Mutating a minibinder against an EpsI domain-containing protein

The starting design is a 78-residue minibinder with three helices. Its target is a methanolan biosynthesis EpsI domain-containing protein from an unclassified Nocardioides, possibly a single domain of it.

Target sequence: MVPTLVVGVGIAGAVTLRPFLSDDADQTSAAAPDFKGYVASDMRDRMITSAESVLGKSIPDTANPKFVAGTAEFQELEQANYADADYMNVLFGDKASHSVQLYSGHTSDAPNPNAYCWGIDTGRQVSCEVEKLSSGASMVTTVTPFLRAPEFGRGKFKMVDYRTLSQNDLANIDVERAVRVIHPGGFEIMVTERIAGPSSLDDDAFSVPSDAMEKLASEATLAIPRPR

Starting binder sequence: MDFKYVKNFFKNFGIKDPKFLKELIKLEEKYFKAVEKLLKKEDKVKDPEERKDIKLTIQLVQFEFNNAFDRIMAKYMQ

Predicted complex (target, then binder):
């Protein structure tokens, strides 16, 4: 049964057996050899190009997507130091009302993927789904409302319980749909769509197709090398 | 993070490991420092394109805070 071998479990994530094996193996191997040269020359353009190719017209029209290579201390790195990055991040959307983020970063001691659904019972998350991909990666998809970030950030961050929101409250929140893929090899790729002042908290609040977000977050070639 | 909010958070989730509070406070301090620096820079900058860039950088820092917050929560809730 050919479908059982290839499609039985992975019909949503993988449609053929040959491209899956070849692509994943080659990219994982290629991420190591010349760490500084690789990071400095390729990752910004690769992340932007992949996002534009996979998301197409769905991303906000952005003349110059904002790119950051950073560290766990929230320090933005100069281009000469991109080899030291813990993560790289691209933001499409030059208005506060609609943005799309592509994140690539290292993970260490990643939690059990199911633990990312910690907020479902408290109303922090409208939804949370976990899927094991045929590649061995784990995909977590969440929809999460937030109070808009405080102007100064001085302790004004507060978790939103979506079950307590009225329609009038929606004007003062952001909602995010986030697809996080935790890849074998200790990295994660995350694609997030954020809508400010949404008309609902349902899937129709979002304009980027979820399957496109899933495809982009599944691209292991977007992994950044680890610093030596 | 508002200290009153964090205290109620302990009550609501039943997390007793003192490392949880330490990690959350440390994350909040890093985040506040990063955002405060950017907001002060934005207040001094007049060029509209540079101000826009600072606003976009603040958005990225907020995404990173949310990501790190969720990792801490997942770690202590598993």
């Amino acid at each position: 049964m050919v479908p059982t071998l290839v499609v039985g479990v992975g019909i949503a994530g993988a449609v053929t057996l040959r491209p899956f094996l070849s692509d994943d193996a080659d990219q994982t191997s290629a991420a190591a050899p010349d760490f500084k040269g690789y990071v400095a020359s390729d990752m910004r353009d690769r992340m932007i190009t992949s996002a534009e190719s996979v998301l197409g017209k769905s991303i906000p029209d952005t003349a110059n997507p904002k790119f950051v290579a950073g560290t766990a201390e929230f320090q933005e790195l100069e281009q000469a130091n991109y080899a030291d990055a813990d993560y790289m991040n691209v933001l499409f959307g030059d208005k506060a009302s609609h943005s799309v983020q592509l994140y690539s970063g290292h993970t260490s001691d990643a939690p059990n993927p199911n633990a990312y659904c910690w907020g479902i019972d408290t109303g922090r998350q409208v939804s949370c789904e976990v899927e094991k991909l045929s590649s061995g990666a784990s995909m977590v998809t969440t929809v999460t409302p937030f109070l808009r970030a405080p102007e100064f950030g001085r302790g004004k961050f507060k978790m939103v319980d979506y079950r307590t929101l009225s329609q009038n409250d929606l004007a003062n929140i952001d909602v995010e749909r986030a697809v996080r893929v935790i890849h074998p090899g200790g990295f994660e790729i995350m694609v997030t769509e954020r809508i400010a002042g949404p008309s609902s908290l349902d899937d129709d609040a979002f304009s980027v197709p979820s399957d496109a977000m899933e495809k982009l977050a599944s691209e292991a070639t977007l992994a950044i090398p680890r610093p030596r | 993070m508002d200290f009153k909010y964090v205290k109620n958070f302990f009550k609501n989730f039943g997390i007793k490991d003192p490392k949880f509070l330490k990690e959350l406070i440390k994350l909040e301090e890093k985040y506040f420092k990063a955002v405060e620096k950017l907001l002060k820079k934005e207040d001094k900058v007049k060029d509209p394109e540079e101000r826009k860039d600072i606003k976009l950088t603040i958005q990225l820092v907020q995404f990173e805070f949310n990501n790190a917050f969720d990792r801490i929560m997942a770690k202590y809730m598993q």

The binder lays its third helix across the target's strands and against a helix bearing target Y116 and W118. Its second helix meets the loop carrying target F74, and its first reaches target W118 and M159. All structures and binding effects here are predicted from modelled interfaces, and none is measured. Each mutant is built on the template, the best design so far, and compared with it.

The first mutation is Q62S, in the binder's third helix, where the glutamine rests against target A149. It renders the binder no more or less sticky in the prediction. The serine finds no lasting partner, which suggests that the A149 contact is worth little.

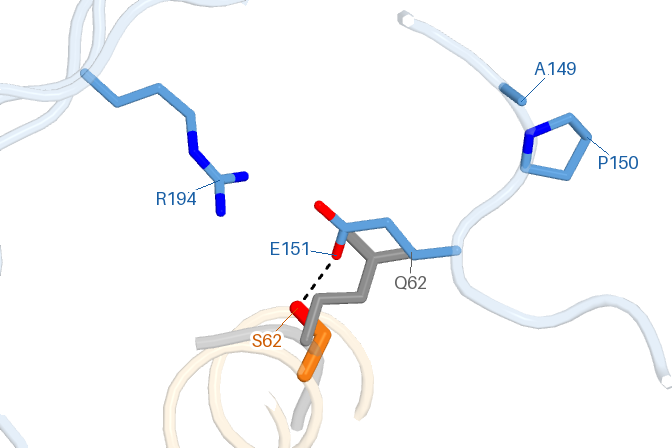
Q62S near target A149 and R194, with the old side chain in gray, the new one in orange and target residues in blue. These views use one predicted model apiece and draw its polar contacts as dashes; the text counts only contacts that most of the models share.

L27V shortens a second-helix leucine that leans on target F74. The mutant is predicted to hold on about as tightly as the template. The valine loses F74 and the pose shifts. Several other binder residues surround that ring in the template, so one may be dispensable.

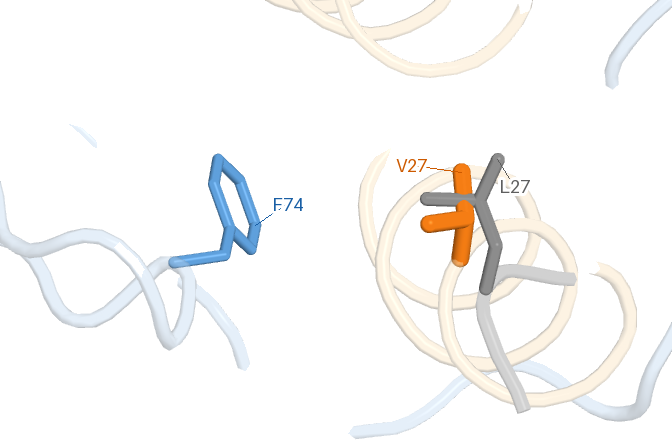
L27V beside target F74.

D2S replaces an aspartate near the binder's N terminus that only grazes target G155. Predicted binding is preserved. The serine makes no stable contact, as might be expected at the edge of an interface. Farther away, binder D43 gains a salt bridge to target R154 while some other contacts fade.

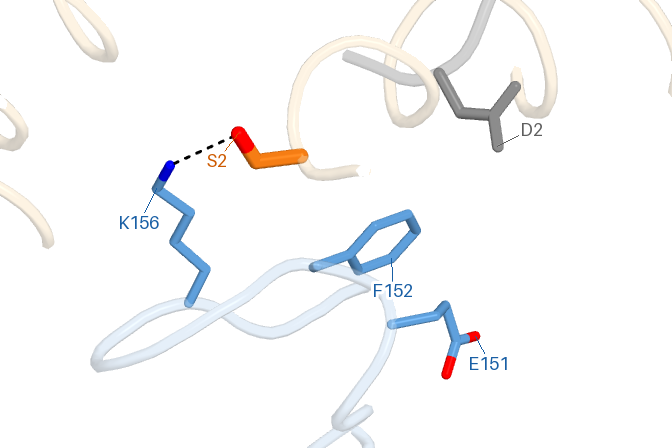
D2S with target E151, F152 and K156, the old binder laid onto the new pose.

The next mutant combines F13P and L60Y. Binder F13, in the first helix, touches target W118, T122 and M159, while L60, in the third, nestles among target K66, V68, N89 and L91. The pair strongly disfavors binding in the model. The proline loses the phenylalanine's contacts and may distort the helix. The tyrosine keeps V68, N89 and L91 but loses K66, as does binder L56. Either mutation could be responsible.

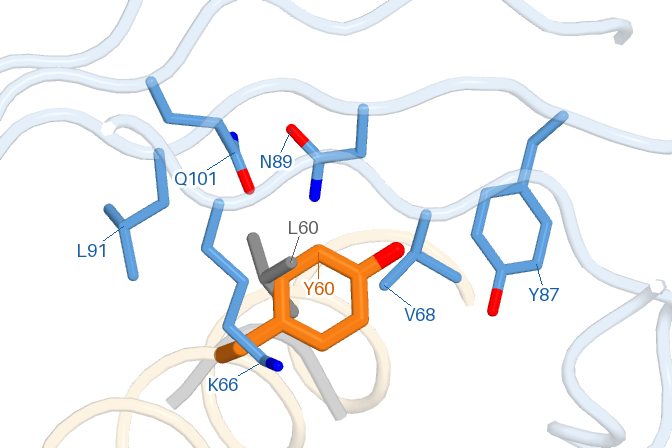
L60Y among target K66, V68, Y87, N89 and L91.

L60R changes that same leucine alone, at its seat on target K66, V68, N89 and L91. Engineered into the template, it loosens predicted binding. The arginine forms a salt bridge with target E76 and gives up the leucine's contacts. An exposed charge pair is probably poor compensation for leaving valine and leucine side chains uncovered.

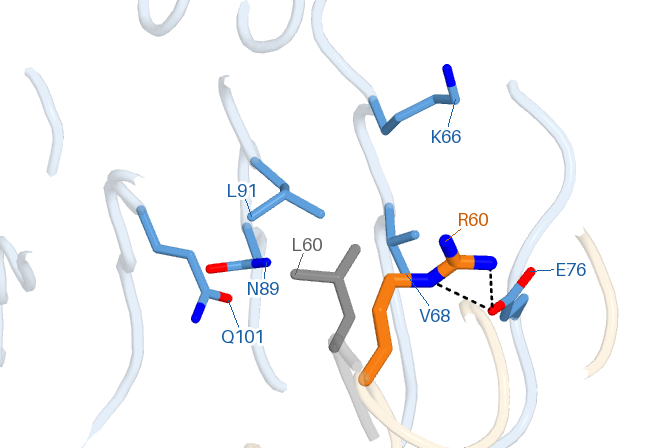
L60R with target K66, V68, E76, N89 and L91.

F32I and L60D come together. Binder F32, in the second helix, lies against target G153 and G155, and L60 again starts on the strands around target V68 and L91. The mutations render the binder less sticky in the prediction. The pose shifts, the isoleucine makes no lasting contact, and the aspartate forms salt bridges with target K66 and K95. The effects cannot be separated, but the result fits the idea that position 60 needs nonpolar contact more than charge pairing.

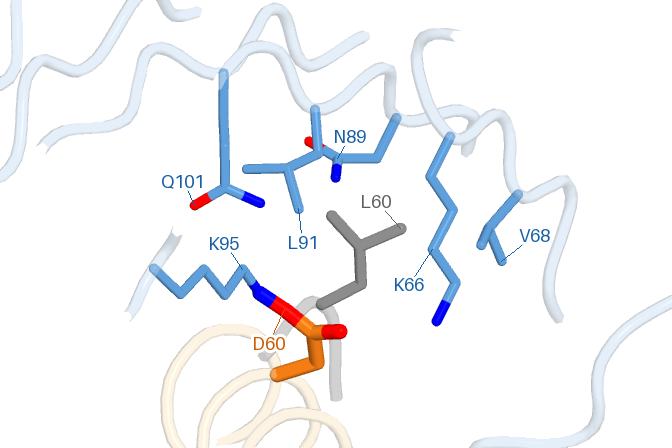
L60D with target K66, V68, L91 and K95.

E36D shortens a second-helix glutamate that has no regular partner on the target. The modelled grip is about as tight as the template's. The aspartate has no partner either, and keeping the charge at a position outside the interface would be expected to matter little.

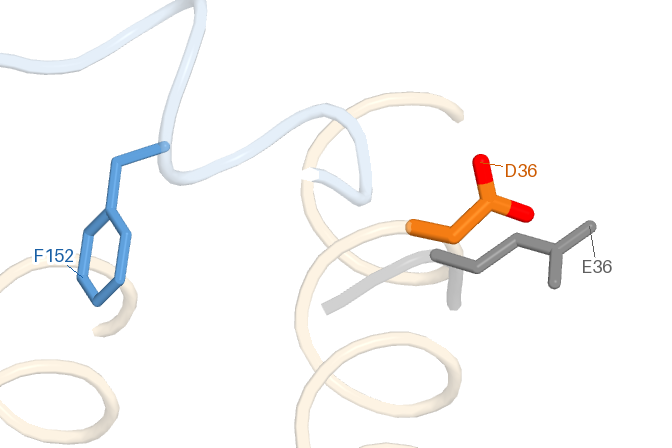
E36D near target F152.

L60Y returns, now with N66I. In the binder's third helix, L60 contacts target K66, V68, N89 and L91, and N66 contacts target F146. Predicted binding is greatly diminished. The tyrosine touches K66, V68 and L91 and hydrogen bonds to the K66 backbone, but loses N89. The isoleucine stays on F146. Both mutants carrying Y60 fare very poorly, so the ring may be too bulky here, although neither tests it alone.

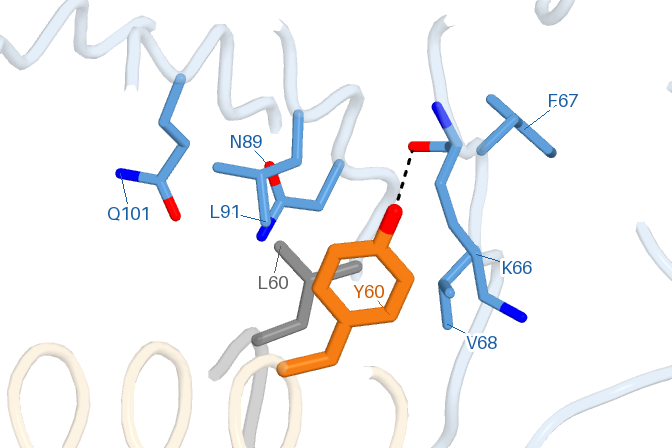
L60Y with target K66, F67, V68, N89 and L91.

F32E and L39E put acidic side chains on the second helix, where binder F32 covers target G153 and G155 and L39 just brushes target F152. Together they favor binding in the model. E39 forms a salt bridge with target R154, E32 lightly touches that arginine, and binder V35 settles against it. Negative charge plausibly suits this arginine-bearing loop, though neither mutation can take the credit alone. Both are carried forward in the new template.

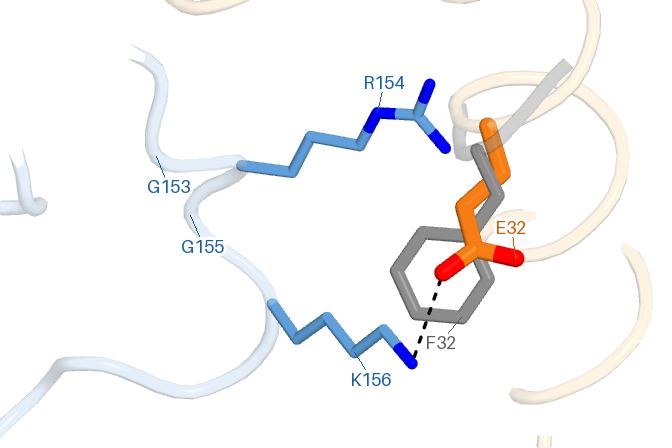
F32E beside target G153, R154, G155 and K156.

F9Y and Y31R alter the first and second helices. In this template, binder F9 rests on target F157 and Y31 on target F74. The pair preserves predicted binding. Y9 contacts target M159 instead, while R31 only skims target F74 and G153. Position 9 remains aromatic, and the other residues around F74 may cushion the loss at position 31. The template stays as it is.

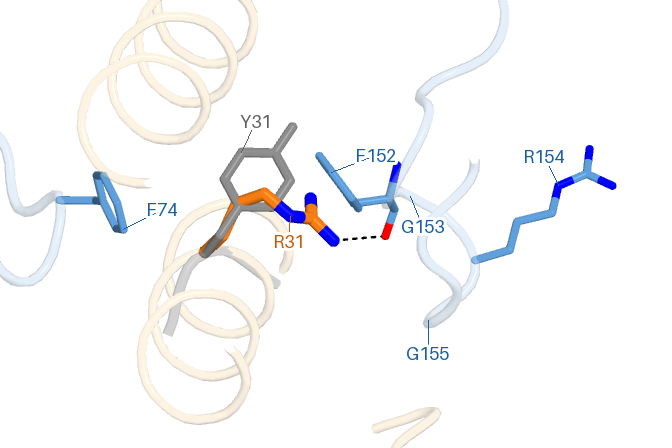
Y31R with target F74, F152, G153 and R154.

Q62S is now made on the template containing E32 and E39, where the glutamine has only a glancing contact with target G155. It renders the binder stickier in the prediction. The serine hydrogen bonds to target R194. Nearby, binder Q59 gains a hydrogen bond to target S99 and binder N66 gains one to target E176, while binder F10 reaches target M159. The smaller side chain may let the third helix settle against these polar strand residues. The same mutation was neutral in the starting design, so its value seems to depend on the surrounding sequence and pose. S62 joins the template.

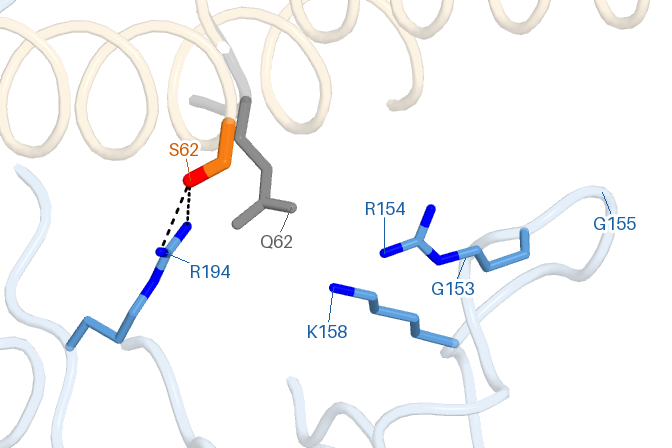
Q62S with target G153, R154, G155 and R194.

E28K reverses the charge of a second-helix residue that lightly touches target G153 and G155. The binder is predicted to hold on about as tightly as before. The lysine lies against target G153 and F157 and hydrogen bonds to the G155 backbone. Binder M1 and V6 lose F157, however, so gains and losses along this loop may cancel.

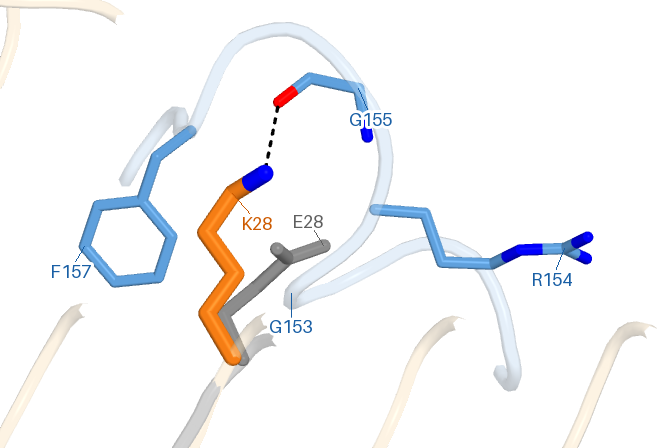
E28K with target G153, R154, G155 and F157.

F63D removes a third-helix ring that spans target L91, Q101, T192 and R194. Predicted binding is preserved. The aspartate hydrogen bonds to target N89 and Q101 and forms a salt bridge with target K95. Much of this patch is polar, so polar bonds can apparently stand in for the ring's contacts.

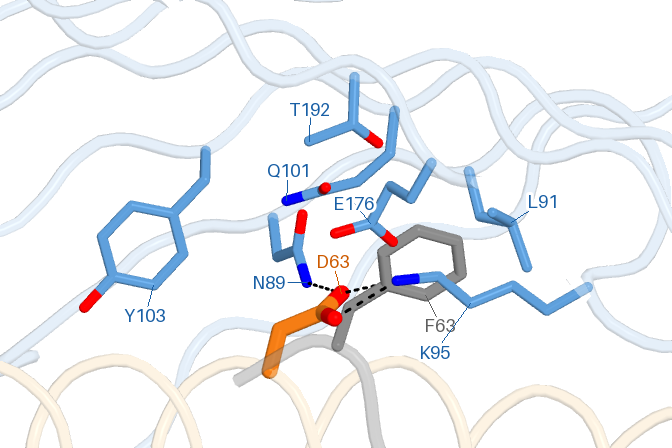
F63D with target N89, L91, K95, Q101 and T192.

Q59E and F63H change residues one turn apart on the third helix. Binder Q59 touches target L91 and hydrogen bonds to target S99, while F63 covers target L91, Q101, T192 and R194. The pair has a neutral influence on modelled binding. Both new residues keep those contacts, with E59 adding a salt bridge to R194 and H63 a hydrogen bond to S99. Binder K52 loses its salt bridge to target D94, which may offset the additions.

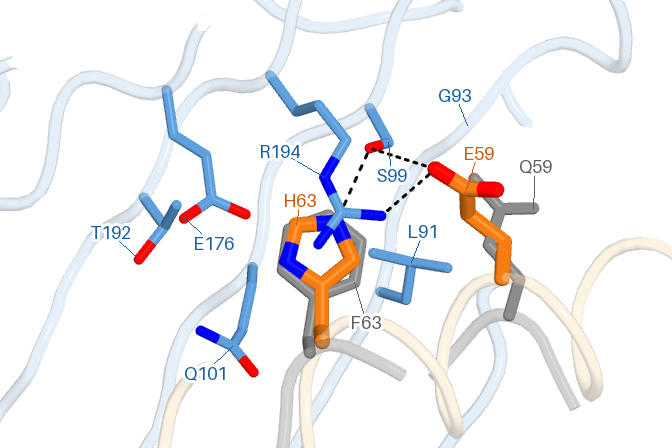
Q59E and F63H with target L91, S99, Q101, T192 and R194.

K30L replaces a second-helix lysine that lies along target F74. Engineered into the template, it preserves predicted binding. The leucine contacts target E73 as well as F74. The lysine's carbon chain probably already supplies much of the nonpolar surface that leucine offers.

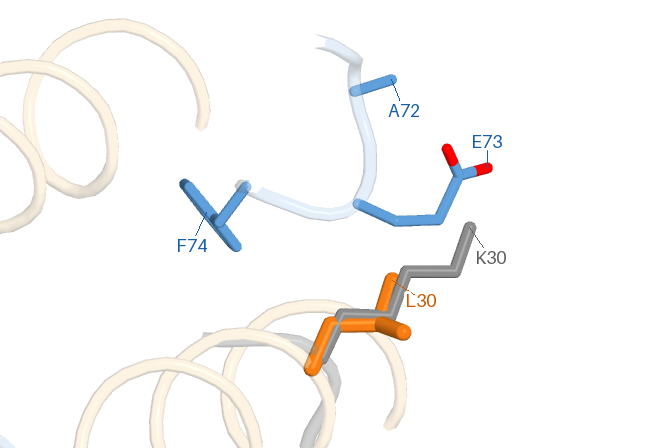
K30L beside target A72, E73 and F74.

N66I is made alone, on a template where the binder's asparagine touches target F146 and hydrogen bonds to target E176. It renders the binder less sticky in the prediction. The isoleucine contacts target F146 and F157 but cannot bond to E176, and binder Y5 loses its hydrogen bond to the F157 backbone. A polar side chain probably fits better beside the glutamate. This mutation may also have contributed to the earlier loss with L60Y, although that template lacked the E176 bond.

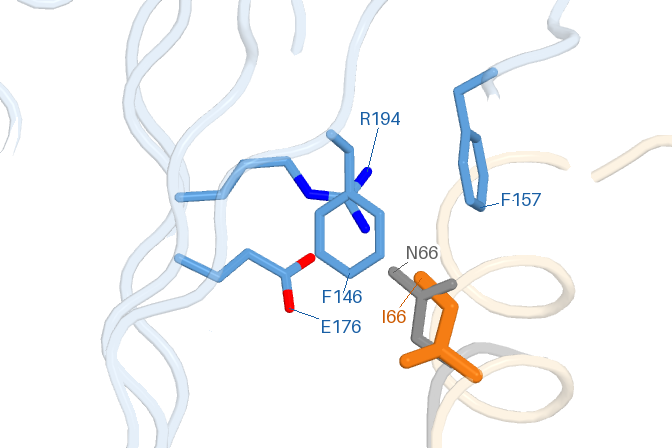
N66I with target F146, F157, E176 and R194.

The best design overall carries F32E, L39E and Q62S. It is predicted to bind better than the starting design, and its interface is modelled with confidence. In this model, binder E32 hydrogen bonds to the backbone of target G155. The salt bridge from binder E39 to target R154 is no longer a steady contact, so that explanation for the earlier gain remains tentative.

Final binder sequence: MDFKYVKNFFKNFGIKDPKFLKELIKLEEKYEKAVEKLEKKEDKVKDPEERKDIKLTIQLVSFEFNNAFDRIMAKYMQ

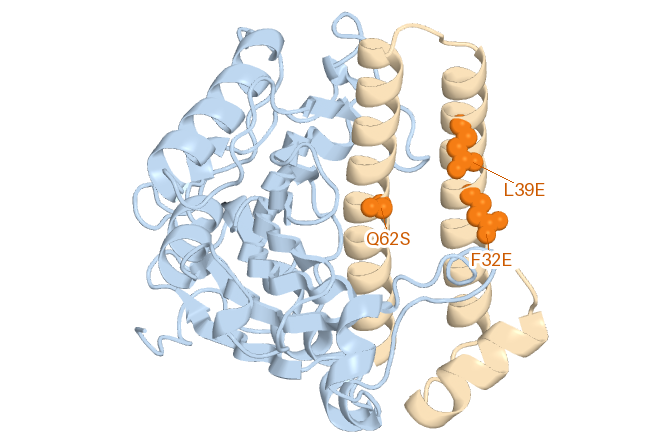
The whole final complex, with the target in pale blue, the binder in pale orange and the side chains that differ from the start as orange spheres.

The predictions favor a third helix that matches the mixed chemistry of the target's strands. Binder position 60 does best with leucine against target V68 and L91, and arginine, aspartate and tyrosine appear there only in designs with weaker predicted binding. Position 62 favors a small serine that bonds to target R194, at least alongside E32 and E39. Position 66 favors asparagine over isoleucine beside target E176. Position 63 is more forgiving, accepting phenylalanine, aspartate or, together with E59, histidine.

Around that center, the models favor glutamates at binder positions 32 and 39, taken as a pair, near the target's R154 loop. They also retain nonpolar cover on target F74, W118, F157 and M159, including binder F9, F10, F13 and F69, and salt bridges from binder D53, D70 and R71 to target K66, R180 and E188. Most of these contacts are never tested individually. Proline at position 13 is best treated with suspicion, and so is trading a well-fitted nonpolar contact for a salt bridge at position 60. The mutations at positions 2, 27, 28, 30 and 36 offer no predicted gain.